# Mutating a helical minibinder against the copper chaperone PCu(A)C

The surface this binder covered on PCu(A)C, a copper chaperone from Neisseriaceae, consisted of an exposed loop and neighboring strands rich in methionine and histidine. The binder had 73 residues arranged in three helices. All structures and outcomes described here came from computation, and none was measured in the lab.

Target sequence: MKLKQIVILSGLLLAAAAQAEVRASQAWARFTVPGMNSGGVFMQLENGSPADALIGGSSPVAESVEIHEHVMAGGNMRMQAMPQGLPLPTNTRTELKPGSYHVMLIGLKQPLTAGSRFPLTLKFRHAPEQTVQVEVKSPSDEAGGGQHHHHHHHTH

Starting binder: GDEEEREMVRKQFQRKFKELKKALERYKKNGKKKEDEKEVRKLLKELEPIVIMMDDEEEIDDFYKVFMEFENL

Predicted complex (target, then binder):
Amino acid sequence: MKLKQIVILSGLLLAAAAQAEVRASQAWARFTVPGMNSGGVFMQLENGSPADALIGGSSPVAESVEIHEHVMAGGNMRMQAMPQGLPLPTNTRTELKPGSYHVMLIGLKQPLTAGSRFPLTLKFRHAPEQTVQVEVKSPSDEAGGGQHHHHHHHTH
Amino acid sequence: GDEEEREMVRKQFQRKFKELKKALERYKKNGKKKEDEKEVRKLLKELEPIVIMMDDEEEIDDFYKVFMEFENL
């Protein structure tokens, strides 16, 4: 009896440990042109571990990386650094998108070329560092085309 | 809500982008004086964070074209 209970507990502990993490996915950046000094990176963050925070990062493409939020100041929308990081509550999904939160690349060493990829290392308050590949969106993905939703006539 | 914030950013961009285009025309017409160059660079620097907050791909492309025109002068 006691030996079977020990085996069961060991098996459960191993399974639980395999699922506790922060996961970044769908990382993308807007392309830039020569002479621009800054870029924005967007992604999904899923936290299946205890409460954490995205506190920073690094990339070979930039001098520094900051976490920014979008705030109202003086009747205008502005970006503001989050020096304490972006909170990641337990069992949540946090979206970094244009107009909300983003990873700011400061001091770009080269333009972010459409269709290219670059590494970004994410730093968390508690979770281990995670390196993701960031996809730089092409002009056809960012430039509006004939992809308008002209099908409103059938929603009625 | 979210749509109101997006429209506010869009209006903020349009006001500043109009200023940038006027400053670039002065720079070109006045013989590329240093005073005019500083004004163009100031406006470009002010617009970069606004463009990052936007989601209007056509207006972002318009900004990039003006930025590249200036850099090639």

Initially, the binder's first helix lay against target M72, N76 and M77. The end of its second helix met the strands around target M79 and H102, and its third helix followed the target from R30 to M36. Each mutant was built on and compared with the parent, meaning the best design up to that point.

## The third helix and the target's V33 loop

The M68N form of the binder was predicted to grip the target about as tightly as the parent. Methionine had rested on target V33 and P34, while the shorter, polar asparagine reached only V33. New hydrogen bonds to target S38 and R30 appeared elsewhere and may have offset the loss. M68 was kept.

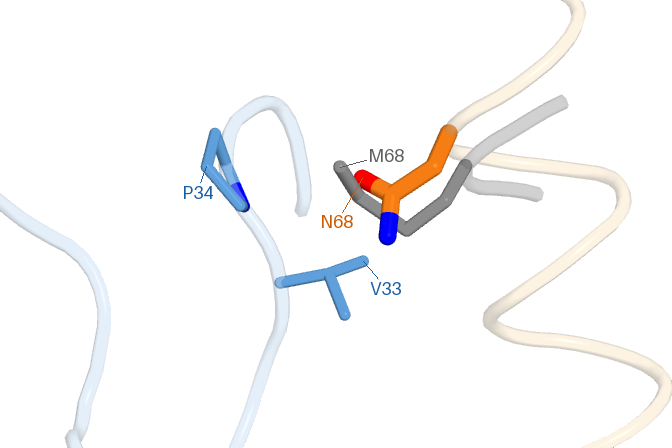
M68N beside target V33 and P34, with the old side chain gray, the new one orange and target residues blue. Only one of the repeated predictions is pictured each time, with dashes for its possible hydrogen bonds; the description keeps to bonds found in a majority of the models.

The binder was next altered by Y64W, which loosened its predicted grip. Both rings lay against target F31, V33 and M36, but only tyrosine hydrogen-bonded to the backbone of F31. Tryptophan has no hydroxyl and holds its donor in a different place, so the extra ring area probably could not repay the lost bond. Y64 stayed.

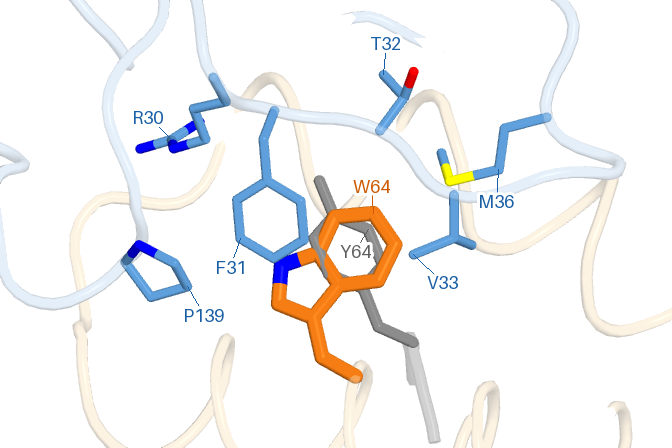
Y64W with target F31, T32, V33 and M36.

The model estimated that F67E greatly diminished binding. Phenylalanine had covered target V33, G35 and M36, whereas the mutant could not be placed on the target with any confidence. A carboxylate on that largely nonpolar patch would have to shed water with no positive partner, a likely reason for rejection.

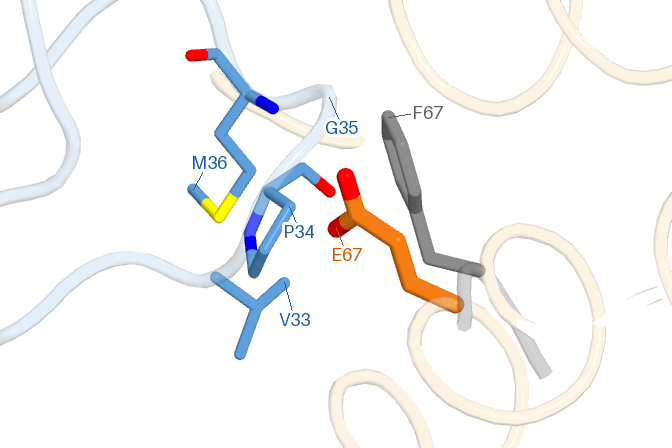
F67E with target V33, P34, G35 and M36.

With F67L, predicted binding rose. Leucine covered the same target V33, G35 and M36, and binder E48, E57 and E71 picked up contacts with target S38, P139 and G35, respectively. A smaller hydrophobic side chain may have let the helix settle more snugly against the loop. This mutant became the parent.

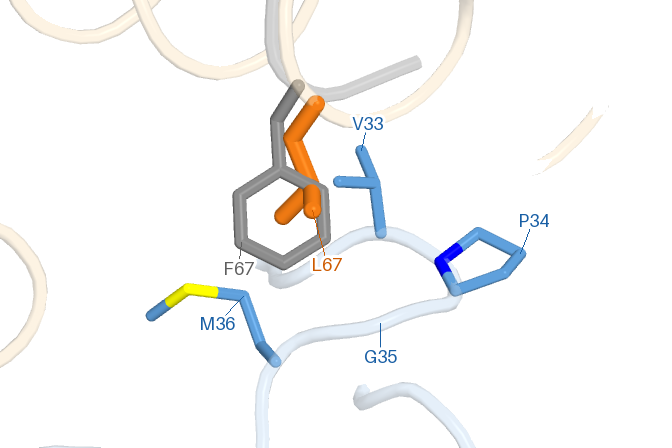
F67L with target V33, P34, G35 and M36.

The predicted effect of E71V, judged against this new parent, was neutral. Glutamate had leaned on target G35, and valine only grazed P34 and G35. Neither the charge nor that contact appeared essential, and E71 remained.

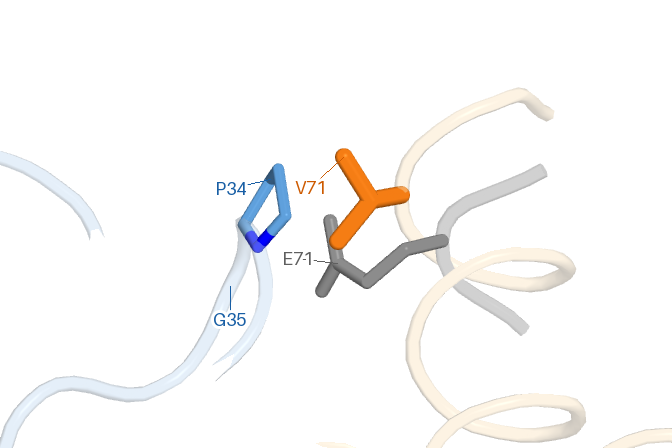
E71V near target P34 and G35.

The L67Y mutant was predicted to hold the target less tightly. Tyrosine kept leucine's partners and even added hydrogen bonds to the backbone of target G35 and M36. However, binder E48 lost its contacts with target N37 and its hold on S38's backbone. The bulky ring may have gained local bonds at the expense of the neighboring fit, so leucine stayed.

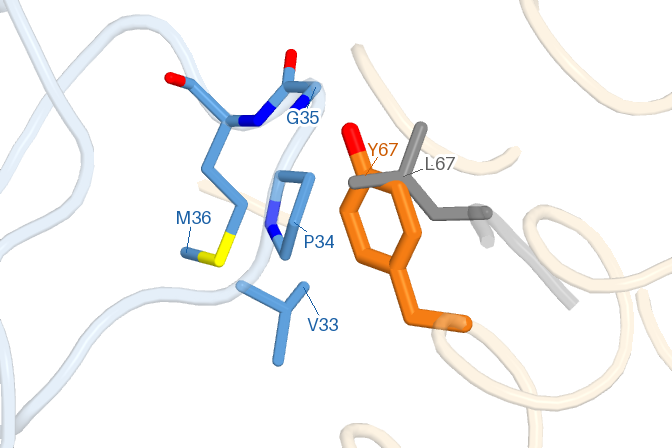
L67Y with target V33, P34, G35 and M36.

## The connecting loop and the first helix

Introducing D56E left the modelled grip about as it was. Neither acid, in the loop before the binder's third helix, made a lasting contact with the target, and the charge was conserved. Binder M8 lost touch with target M77 at no apparent cost. The parent was unchanged.

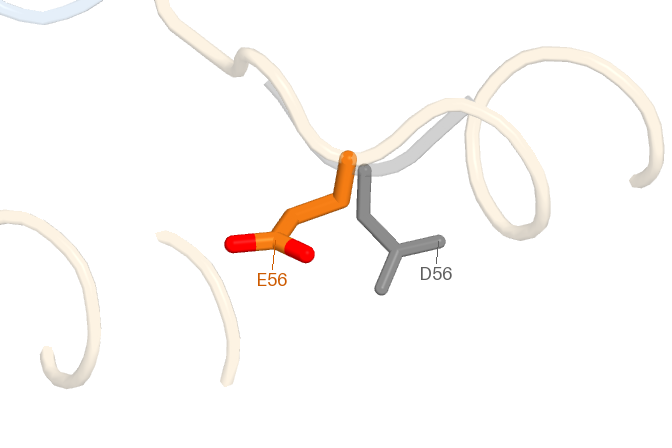
D56E, with no target residue close enough to draw.

The model estimated that M8L made little difference to binding. Methionine in the first helix had reached target M72, N76 and M77, while leucine touched only M72. Nonpolar contact with M72 may have been enough at this position. The mutation was not carried forward.

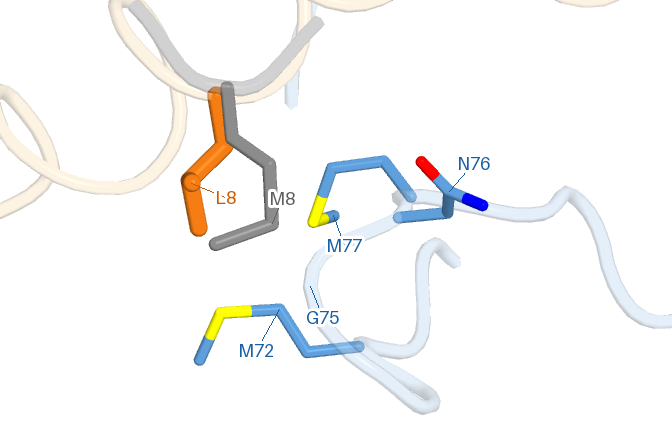
M8L with target M72, G75, N76 and M77.

## The second helix

Given E48N, predicted binding dropped. Glutamate had stretched along target M36, N37 and S38, hydrogen-bonding to the backbone of the latter two. Asparagine still touched M36 and bonded to S38 but lost N37, and binder Y64 slipped off target T32 and V33. Glutamate's longer reach and its carboxylate, a good acceptor for backbone NH groups, probably suited this stretch better. E48 was retained.

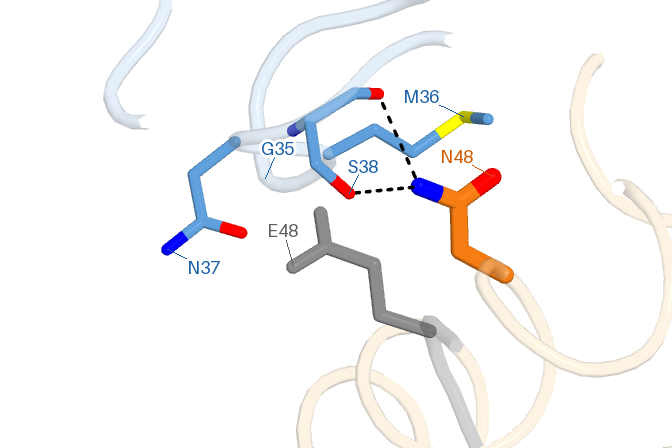
E48N with target G35, M36, N37 and S38.

The computed effect of V51A was a large reduction in binding. Valine had only brushed target R30, and the alanine mutant actually made a backbone hydrogen bond to it, though binder M8 lost target M77. These contacts did not explain so large a drop. Valine may have supported the binder's own packing at the end of this helix, and it was kept.

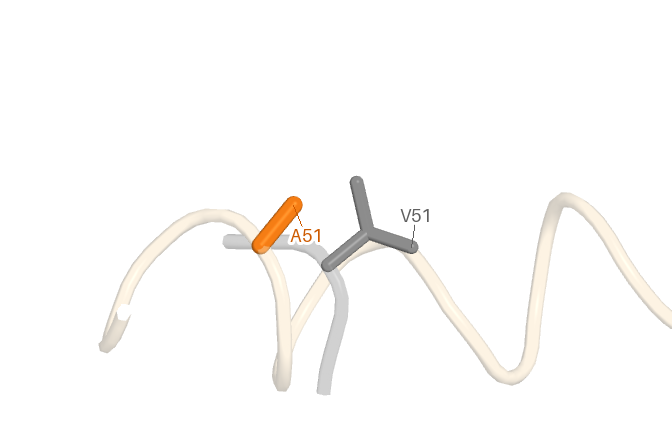
V51A, with no target residue close enough to draw.

## The edges of the interface

The E71D form was predicted to grip less tightly and was dropped. The shorter acid touched target P34 instead of G35, and binder E48 lost some contact with target S38. Since valine had been tolerated here, length alone was an unlikely cause. Aspartate's poor helix propensity, or a charge held nearer the loop, may have mattered.

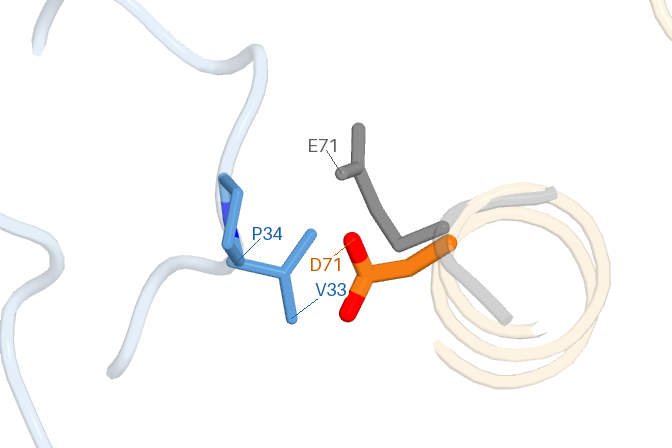
E71D near target V33 and P34, with the old binder laid onto the new pose.

Altering the binder by E5G kept its predicted grip roughly level. Glutamate, early in the first helix, had rested against target M77, and glycine hardly reached it. That contact seemed to contribute little, and the parent kept E5.

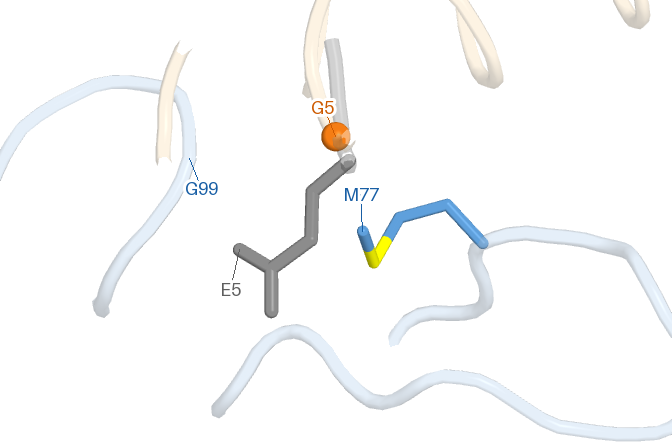
E5G near target M77 and G99.

The model estimated that E59Y boosted binding. Neither residue at this third-helix position touched the target consistently, so the gain was presumably indirect. Binder V9, I50 and I52 gained contacts with target M72, M77 and M36, respectively, while the M8 contact with target M77 and the I52 contact with target H102 disappeared. Removing a charge from a very acidic stretch may have adjusted how the helices sat. This mutant became the parent.

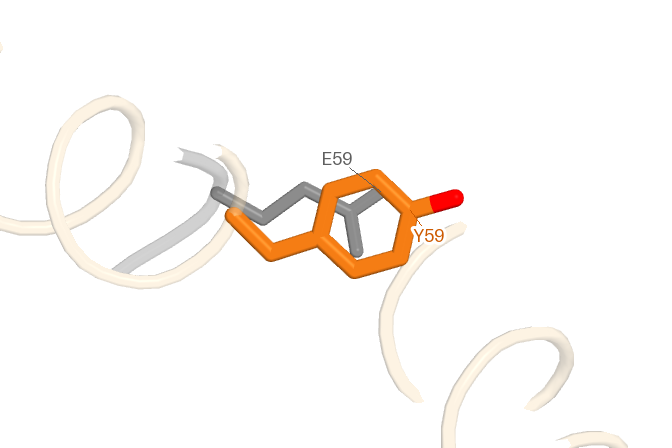
E59Y, with no target residue close enough to draw.

When E71V was tried on the parent carrying F67L/E59Y, predicted binding stayed level. Valine rested on target P34 in place of glutamate's contact with G35, apparently an even trade at the rim. E71 was again retained.

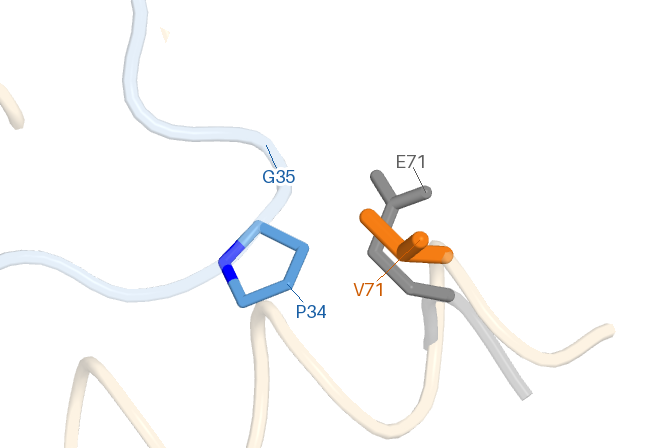
E71V with target P34 and G35.

## The N-terminus and the first helix

The predicted effect of G1M was an improvement. Glycine had made no stable contact, whereas methionine lay against target H70 and G99 and formed a backbone-to-backbone hydrogen bond with G99. Its long, flexible side chain probably anchored the loose terminus and so positioned the backbone for that bond. G1M was carried forward.

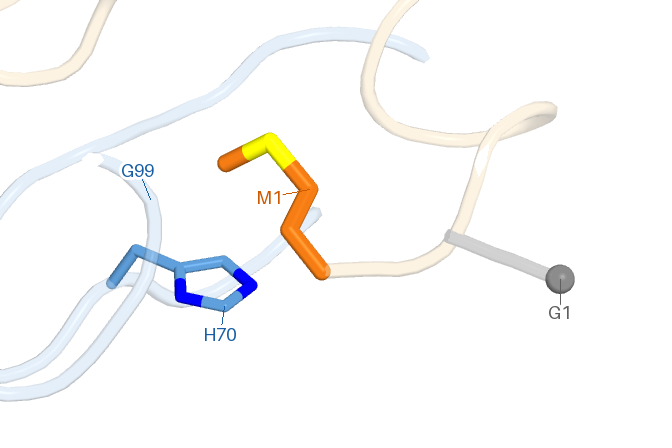
G1M with target H70 and G99, the old binder laid onto the new pose.

The Q12N mutant was expected to grip the target less tightly. Glutamine had lain along target N76 and M77 and hydrogen-bonded to the M77 backbone. Asparagine, one methylene shorter, only skimmed G75 and N76. Binder R15 also lost its bond to target N76, and E48 its bond to the target S38 backbone. The amide evidently needed glutamine's reach, and Q12 stayed.

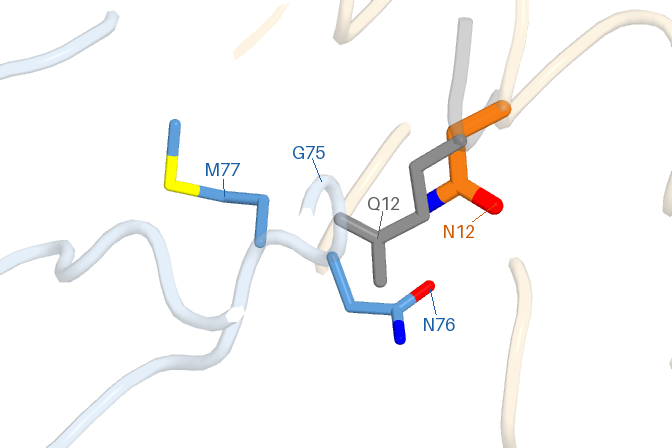
Q12N with target G75, N76 and M77.

## The whole interface

The best design overall carried G1M/E59Y/F67L. It was predicted to bind far better than the starting design, with a confidently modelled interface.

Final binder: MDEEEREMVRKQFQRKFKELKKALERYKKNGKKKEDEKEVRKLLKELEPIVIMMDDEEYIDDFYKVLMEFENL

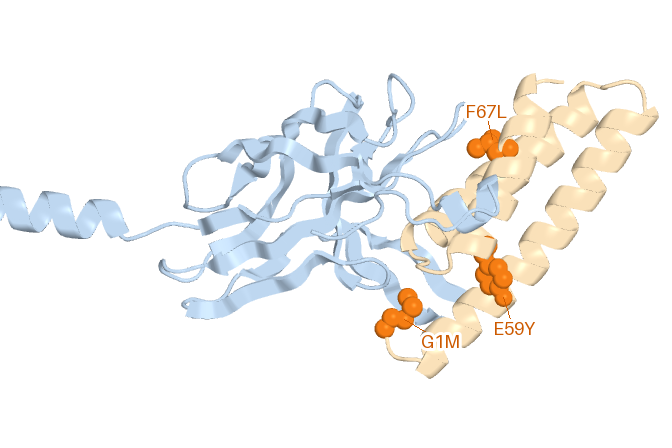
The final complex, with the target pale blue, the binder pale orange and side chains that differ from the start as orange spheres.

The predictions favored a binder that paired well-fitted nonpolar side chains with hydrogen bonds to the target's backbone. Against the target's V33 loop, that meant leucine at binder position 67 and tyrosine at 64, bonded to target F31. Binder E48 and Q12 supplied the reach to bond with target N37 and S38 and with target M77, respectively, while M1 added a foothold at target H70 and G99. Binder I52 and M53 covered the central strands, though neither was mutated.

The models also preferred valine at binder position 51 and tyrosine at 59, despite little or no direct contact. Positions 5, 8, 56 and 68 tolerated the substitutions tried, and 71 accepted valine. The changes the predictions argued against were glutamate or an aromatic ring at 67, tryptophan at 64, alanine at 51, aspartate at 71, and shortening either 12 or 48 to asparagine.